# Fitting an antibody to a charged, helical surface

How does an antibody grip a surface where acidic and basic side chains sit among scattered nonpolar patches? Burying a polar group costs it contact with water, so it usually needs a partner in return. That is the problem at this site on a helix-turn-helix domain protein from Treponema.

Target: MAEVKENLFAGRVKKLMKENRFSQKELCEICGITEASFSRYMTQGSLPRTNVLANLANALHTTSDYLMGLETHYSYDQLEILLASSKDNLSLNQKKKLVDILMDEYKTAQSQ

Starting antibody Fv: VH: QVQLKESGPGILQPSQTLSLTCSFSGFSLSTSGSRSSWIRQPSGKGLEWLAHIRVEDRKNYNPSLKSRLKISKDTSNNQVFLKITSVDTADTATYYCVQMGLDYWGQGTSVTVSS VL: DIVLTQSPGSLAVSLGQRATISCRASESVTLLLIKYLHWYQQKPGQPPKLLIYRASNRDSGIPDRFSGSGSRTDFTLTINPVEADDVATYYCQQDLNNLSTFGAGTKLEIK

Folding the sequences together gives this model.
Amino acid sequence: MAEVKENLFAGRVKKLMKENRFSQKELCEICGITEASFSRYMTQGSLPRTNVLANLANALHTTSDYLMGLETHYSYDQLEILLASSKDNLSLNQKKKLVDILMDEYKTAQSQ
Amino acid sequence: QVQLKESGPGILQPSQTLSLTCSFSGFSLSTSGSRSSWIRQPSGKGLEWLAHIRVEDRKNYNPSLKSRLKISKDTSNNQVFLKITSVDTADTATYYCVQMGLDYWGQGTSVTVSS
Amino acid sequence: DIVLTQSPGSLAVSLGQRATISCRASESVTLLLIKYLHWYQQKPGQPPKLLIYRASNRDSGIPDRFSGSGSRTDFTLTINPVEADDVATYYCQQDLNNLSTFGAGTKLEIK
Repeated sequence: MAEVKENLFAGRVKKLMKENRFSQKELCEICGITEASFSRYMTQGSLPRTNVLANLANALHTTSDYLMGLETHYSYDQLEILLASSKDNLSLNQKKKLVDILMDEYKTAQSQ
Repeated sequence: QVQLKESGPGILQPSQTLSLTCSFSGFSLSTSGSRSSWIRQPSGKGLEWLAHIRVEDRKNYNPSLKSRLKISKDTSNNQVFLKITSVDTADTATYYCVQMGLDYWGQGTSVTVSS
Repeated sequence: DIVLTQSPGSLAVSLGQRATISCRASESVTLLLIKYLHWYQQKPGQPPKLLIYRASNRDSGIPDRFSGSGSRTDFTLTINPVEADDVATYYCQQDLNNLSTFGAGTKLEIK
């Protein structure tokens, strides 16, 4: 039996429907999909096609990226892995530039 | 029970920076999909939307005030912040913290910019 | 920016009569059949309270005497019959495209 994975799309859509006061029927009518299709997206982890996703995002006052779980932030672990795999290919000047970028952000955060 | 509480300086001088804090209780900013917003109202006048911030850290500002506004949040402390730079007497108002999608409003905090 | 123009700025209505408040948007606030136009009530000394969302839907606990209609650029809030508790200022608000604006408000008084 396949492990039931957290359906990030379904969780986000469910919360946003409540906060925007949409029933499933209303949202499906607005987005031009059947309730059967919507139920499948909410239970099976597949994402709707791009046009449906855009319509959902507009109706729910959010973005397609948020609904897909495509956050723009890298975790520390992801950045550490990327840097570790790349560090021997970086010149000293490139390393200095990366350090300068991080230091500028640190100084900016401290001034706030 | 969900509560929003604004806090601010009460009185400022022109050219200072107004710093406002909204503290939430009864729900978590990390799980909300709605927009945390700041809205102000000068005495006897209408409502003016200033800014909002969403859970994914996306921000929008009133275009006429954008150069002076900064919204931010601290999800771990369940707080939202607003800064308004270079204040003038026109910034005198009651400032509301609002969770717009859920229609949760704070009681507002009065800010006066004295001449 | 989408400008919302409310009319009238104020009105006085006898108890039991109908009050009609107009909100006109400078451009359509209807997208994909969703009407991003909402109505708020604000009583003196209180924060605003949502009355009508998406042009015509009453929020929970709002009496049937409040109703909303309209589409695209022209919207109406109707209070019928007007009761003493309805003395307040009414605002329309739009939130299309994640940039919110309010109308200037309409003060309702009892004659």

Structures and outcomes alike come from computer prediction, with nothing measured in a lab. Numbering runs sequentially along each chain, not by an antibody scheme.

At the start, the heavy chain meets target E19, R21, H61, T62, T63 and Y66. The light chain covers target N20 to F22, E26, I30, N58, A59 and H61.

## Heavy-chain V55A; light-chain D59N and D95W

Q: What follows from shortening a CDR-H2 valine and replacing aspartates in CDR-L2 and CDR-L3?

A: Predicted affinity decreases, so the starting design stays. Heavy-chain V55 lay against target Y66, light-chain D59 paired with target R21, and light-chain D95 hydrogen-bonded to target H61. Tryptophan may crowd that histidine, but the variant has no reliable modelled placement, and no substitution is isolated.

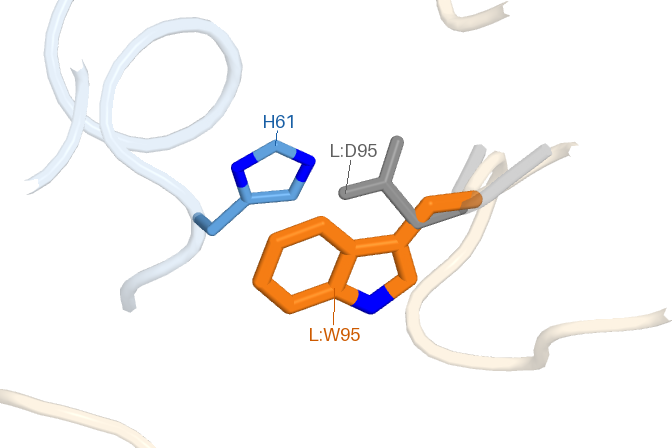
Light-chain D95W on the earlier pose near target H61, with the old side chain gray, the new orange and the target blue. These views use one predicted model apiece and draw its polar contacts as dashes; only those that persist from model to model count as bonds in the text.

## Heavy-chain G101H; light-chain Y36N

Q: How does histidine in CDR-H3 fare with asparagine in CDR-L1?

A: Computed binding goes down sharply, and both are dropped. The heavy-chain G101 backbone hydrogen-bonded to target R21, while light-chain Y36 bonded to target N58 and rested on H61. Crowding at the glycine site or losing the aromatic ring could be responsible, though the new arrangement is uncertain.

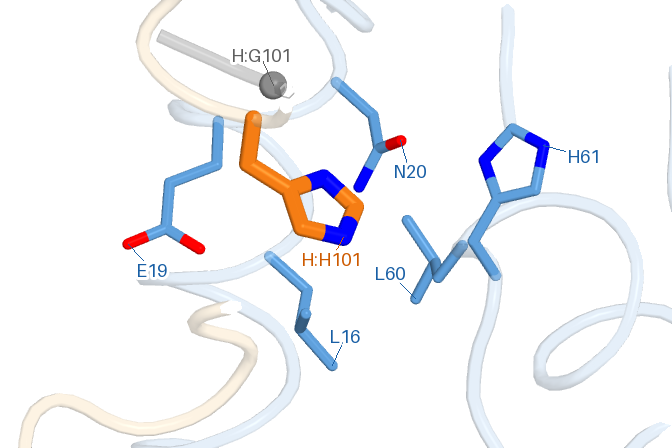
Heavy-chain G101H on the earlier pose, with target L16, E19, N20, L60 and H61.

## Light-chain N57K

Q: What does adding a lysine to CDR-L2 do?

A: Predicted affinity is essentially unchanged, and the variant is not kept. The asparagine had no consistent partner, whereas lysine forms a salt bridge with target E26. An exposed ion pair may only just repay the cost of shedding water.

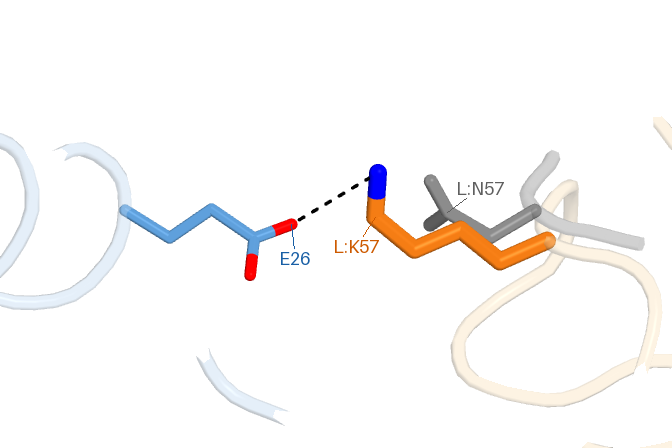
Light-chain N57K beside target E26.

## Light-chain Y53G and R54Y

Q: What if a framework tyrosine becomes glycine and the adjacent CDR-L2 arginine becomes tyrosine?

A: The variant comes out far behind in the prediction and is discarded. Light-chain Y53 lay against target R21. Light-chain R54 bonded to the backbone of target N20 and R21, covered F22 and paired with E26. Dismantling this network plausibly explains why no dependable pose emerges.

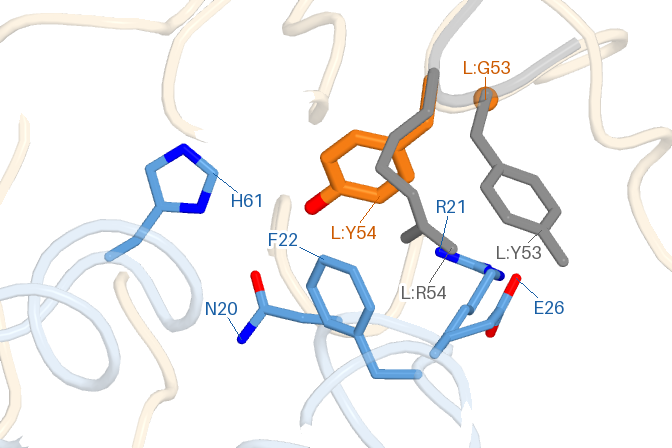
Light-chain R54Y and Y53G on the earlier pose, with target N20, R21, F22, E26 and H61.

## Heavy-chain L102F

Q: How does phenylalanine compare with leucine in CDR-H3?

A: Predicted affinity increases, making this the best design so far. Both side chains press against target E19. The ring may cover more of the glutamate's nonpolar stem, but no new contact accounts for the gain.

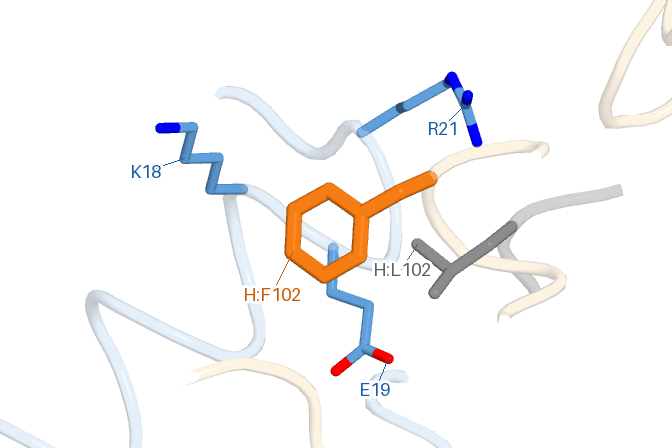
Heavy-chain L102F with target K18, E19 and R21.

## Heavy-chain N60T and D103S

Q: What do small hydroxyl side chains do in CDR-H2 and CDR-H3?

A: They are predicted to diminish binding greatly and are not kept. Heavy-chain N60 had no regular target contact, and heavy-chain D103 only grazed target R21. Those contacts explain little, and the variant cannot be placed reliably. The original residues may support loop shape.

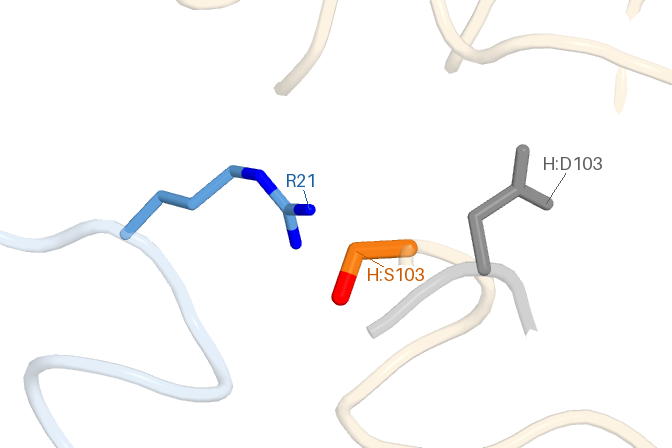
Heavy-chain D103S near target R21.

## Heavy-chain T31D and R54F

Q: What happens when CDR-H1 gains an acid and CDR-H2 trades arginine for phenylalanine?

A: Computed binding goes up, and both carry forward. Heavy-chain R54 hydrogen-bonded to target H61 and T62, whereas phenylalanine just brushes H61. Heavy-chain D31 skims target K15, as threonine did, and also E19.

Nearby, heavy-chain S32 and G33 gain hydrogen bonds to target E19, heavy-chain S34 trades one for packing, and light-chain D95 loses its backbone bond to target H61. The benefit may come from CDR-H1 resettling, but neither substitution can claim it alone.

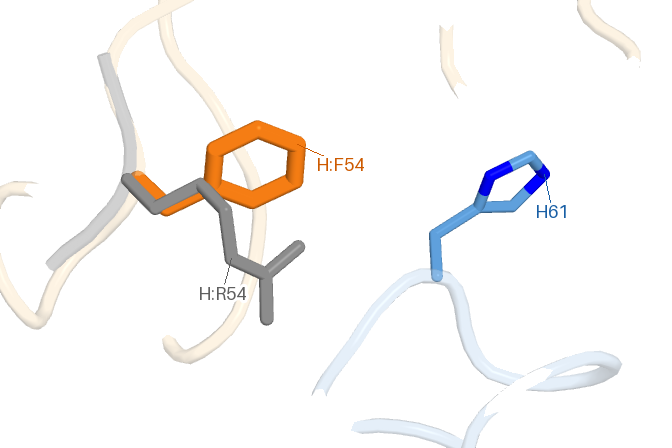
Heavy-chain R54F near target H61, with the old binder laid onto the new pose.

## Heavy-chain S32L and R35K; light-chain Y53L

Q: How do leucine and lysine in CDR-H1 combine with a framework leucine?

A: Predicted affinity decreases steeply, and none is retained. Heavy-chain S32 hydrogen-bonded to target E19, heavy-chain R35 brushed target N20 and H61, and light-chain Y53 lay against target R21. Both variants lacking that tyrosine fare badly, hinting that its ring matters, but neither isolates it or yields a trustworthy pose.

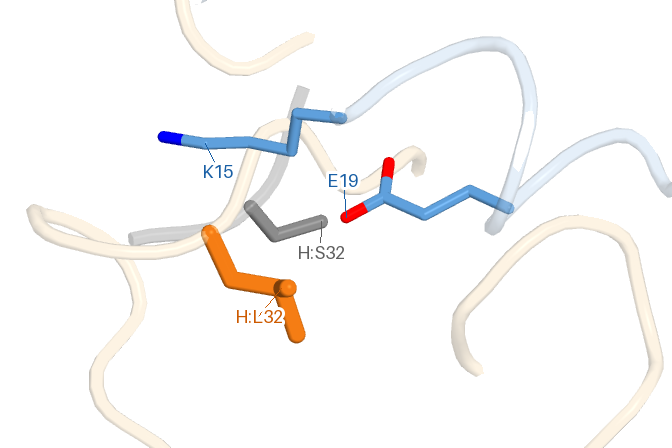
Heavy-chain S32L on the earlier pose, with target K15 and E19.

## Heavy-chain S32P; light-chain L33F

Q: What comes of proline in CDR-H1 and phenylalanine in CDR-L1?

A: The pair comes out behind in the prediction and is set aside. Proline meets target R12, K15 and Y66, and heavy-chain D31 gains a salt bridge to K15. However, target E19 loses hydrogen bonds from heavy-chain positions 32 to 34, and light-chain F33 loses leucine's contact with target I30. These losses apparently outweigh the gains.

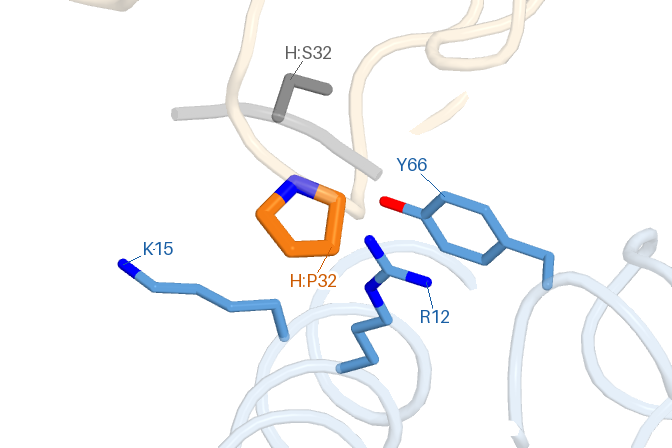
Heavy-chain S32P with target R12, K15 and Y66, the old binder laid onto the new pose.

## Heavy-chain S32I; light-chain L31S and Y36F

Q: What about isoleucine in CDR-H1, with serine and phenylalanine in CDR-L1?

A: This set is predicted to boost binding and gives the new best design so far. Heavy-chain I32 only grazes target E19, where serine hydrogen-bonded. Light-chain F36 gives up tyrosine's bonds to target N58 but stays against H61, and light-chain position 31 still skims N58. The contacts leave the gain unexplained, though they suggest those hydrogen bonds are dispensable.

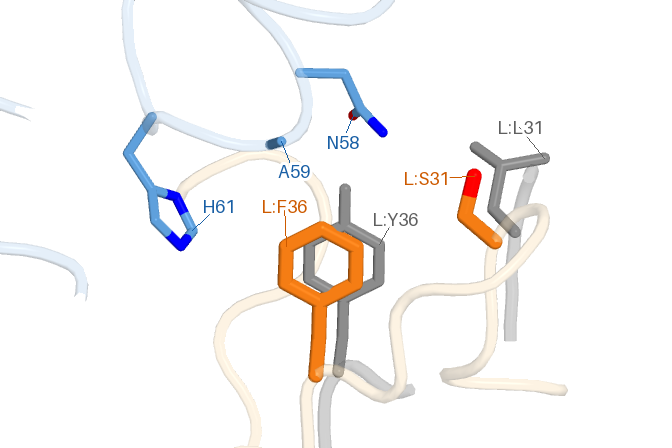
Light-chain Y36F and L31S with target N58, A59 and H61.

## Light-chain D59S

Q: What is the effect of exchanging the CDR-L2 aspartate for serine?

A: Computed binding holds about level, and aspartate stays. Its salt bridge to target R21 disappears, while heavy-chain R35 gains a hydrogen bond to target H61. Either the bridge contributes little or the new bond compensates.

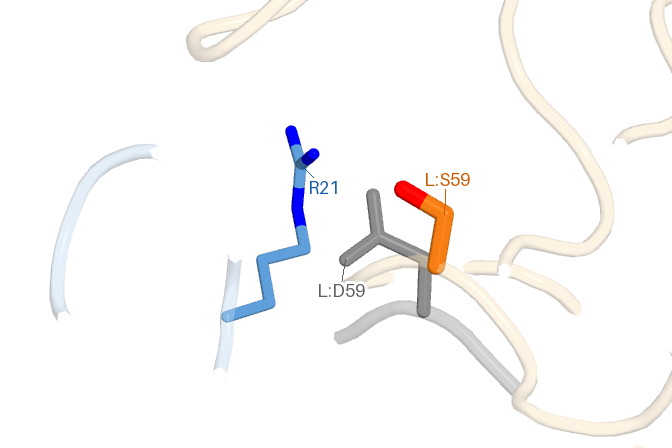
Light-chain D59S beside target R21.

## Heavy-chain S36Q and F102L; light-chain S31K and N57K

Q: Suppose CDR-H1 takes a glutamine, CDR-H3 returns to leucine, and CDR-L1 and CDR-L2 each take a lysine. What results?

A: Predicted affinity increases, and all four carry forward. Where serine barely reached, light-chain K31 lies against target N58 and makes a backbone hydrogen bond with it. Neighbouring light-chain L32 settles onto target N55 and N58, and light-chain K57 pairs with target E26. Heavy-chain L102 still meets target E19, and heavy-chain position 36 still lacks a steady partner.

The closer CDR-L1 fit is a plausible cause, although unproven. Light-chain N57K alone was neutral and heavy-chain F102 earlier beat leucine, so not every member of this set need be helping.

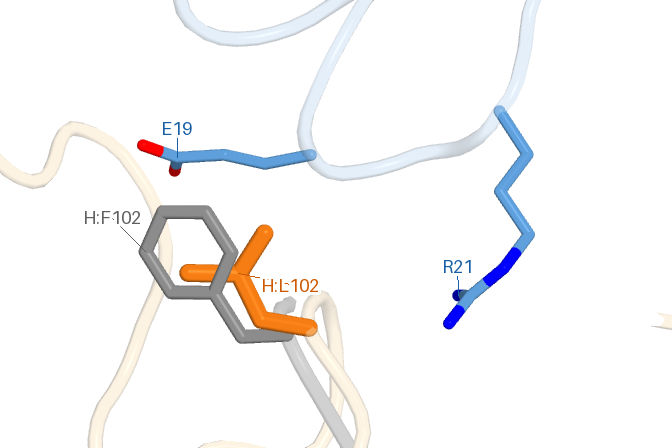
Heavy-chain F102L with target E19 and R21.

## Heavy-chain F54G and R58K

Q: How does the design respond to glycine and lysine in CDR-H2?

A: Computed binding goes down a long way, and both are rejected. Heavy-chain position 54 still grazes target H61, and heavy-chain K58 rests on target T62 in place of arginine's broader, lighter touch. Across the interface, light-chain K31 loses target N58 and light-chain L32 loses N55. A more flexible CDR-H2 may let the whole antibody shift.

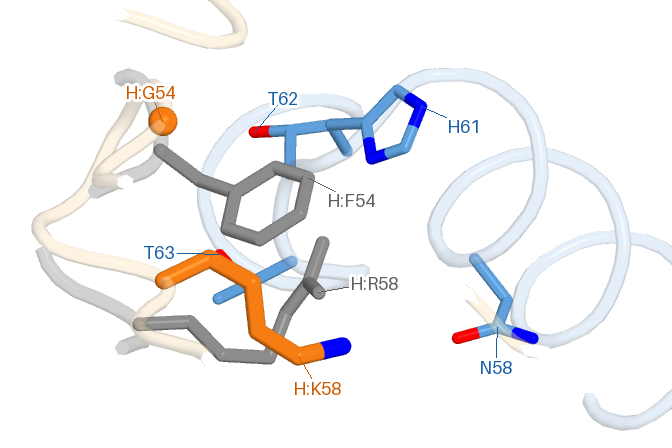
Heavy-chain R58K and F54G with target N58, H61, T62 and T63, the old binder laid onto the new pose.

## Light-chain L32T

Q: What changes when a CDR-L1 leucine becomes threonine?

A: Predicted affinity stays about the same, so leucine remains. Threonine replaces packing against target N55 and N58 with a hydrogen bond to N58, while light-chain K31 loses its backbone bond there. The exchange appears roughly even.

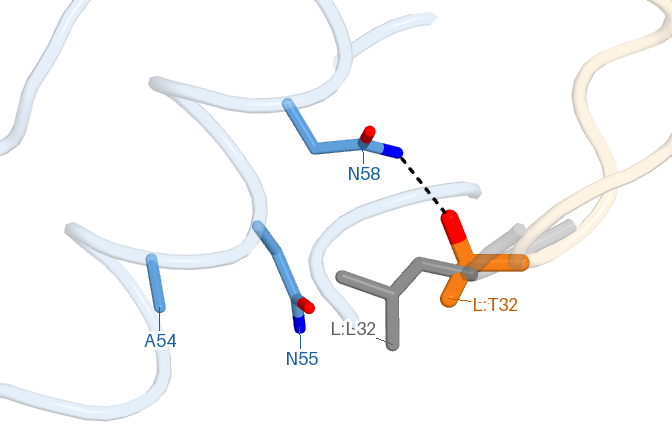
Light-chain L32T with target A54, N55 and N58.

## Heavy-chain S30E, S34Y and R35F

Q: Where do an acid and two aromatic rings in CDR-H1 leave the design?

A: It comes out far behind in the prediction, and none is adopted. Heavy-chain E30 skims target K15, as serine did. Heavy-chain Y34 reaches target N20 and H61 but loses serine's side-chain bond to E19, and heavy-chain F35 meets target H61 more lightly than arginine. Light-chain contacts with target N55 and N58 also loosen, suggesting that the added bulk displaces the antibody.

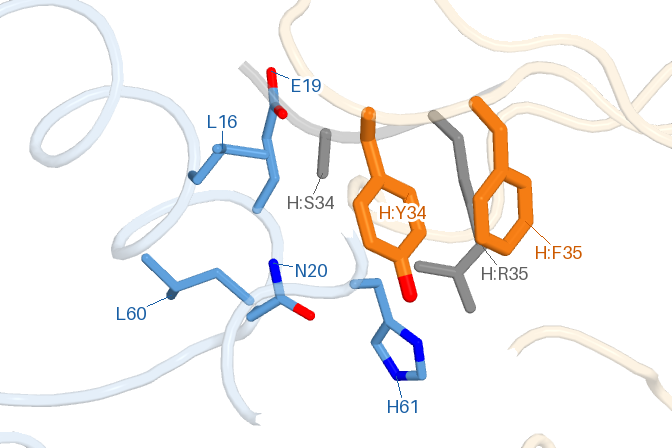
Heavy-chain S34Y and R35F with target L16, E19, N20, L60 and H61.

## What this target wants from a binder

The best design overall carries heavy-chain T31D, S32I, S36Q and R54F with light-chain L31K, Y36F and N57K. It comes out far ahead of the start in the prediction, with a confidently modelled interface.

Final design: VH: QVQLKESGPGILQPSQTLSLTCSFSGFSLSDIGSRQSWIRQPSGKGLEWLAHIFVEDRKNYNPSLKSRLKISKDTSNNQVFLKITSVDTADTATYYCVQMGLDYWGQGTSVTVSS VL: DIVLTQSPGSLAVSLGQRATISCRASESVTKLLIKFLHWYQQKPGQPPKLLIYRASKRDSGIPDRFSGSGSRTDFTLTINPVEADDVATYYCQQDLNNLSTFGAGTKLEIK

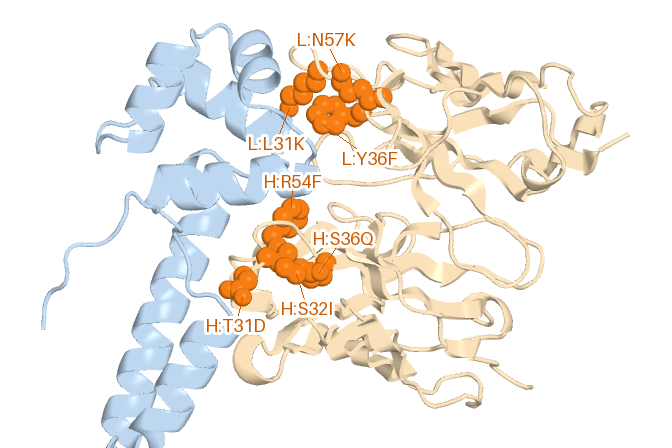
The final complex, with the target pale blue, the binder pale orange and side chains that differ from the start as orange spheres.

The predictions favor surrounding target E19 with small hydrogen-bonding residues at heavy-chain 33 and 34 and a nonpolar side chain at heavy-chain 102. Around target R21, F22 and E26, they favor keeping heavy-chain G101, aromatic light-chain Y53 and basic light-chain R54.

At target H61, the favored partners are heavy-chain R35, polar light-chain D95 and N98, and an aromatic ring at light-chain 36. Light-chain K31 and L32 cover target N58, though threonine also serves at 32, and nonpolar light-chain I34 covers target I30 and A59. Heavy-chain V55 and E56 rest on target Y66.

The predictions disfavor bulk at heavy-chain 34 and 101 or light-chain 95, glycine at heavy-chain 54 or light-chain 53, proline at heavy-chain 32, and replacing heavy-chain N60 and D103 together. Each warning comes from combined substitutions, so individual blame is uncertain. Adding or removing a lone salt bridge at light-chain 57 or 59 makes little computed difference.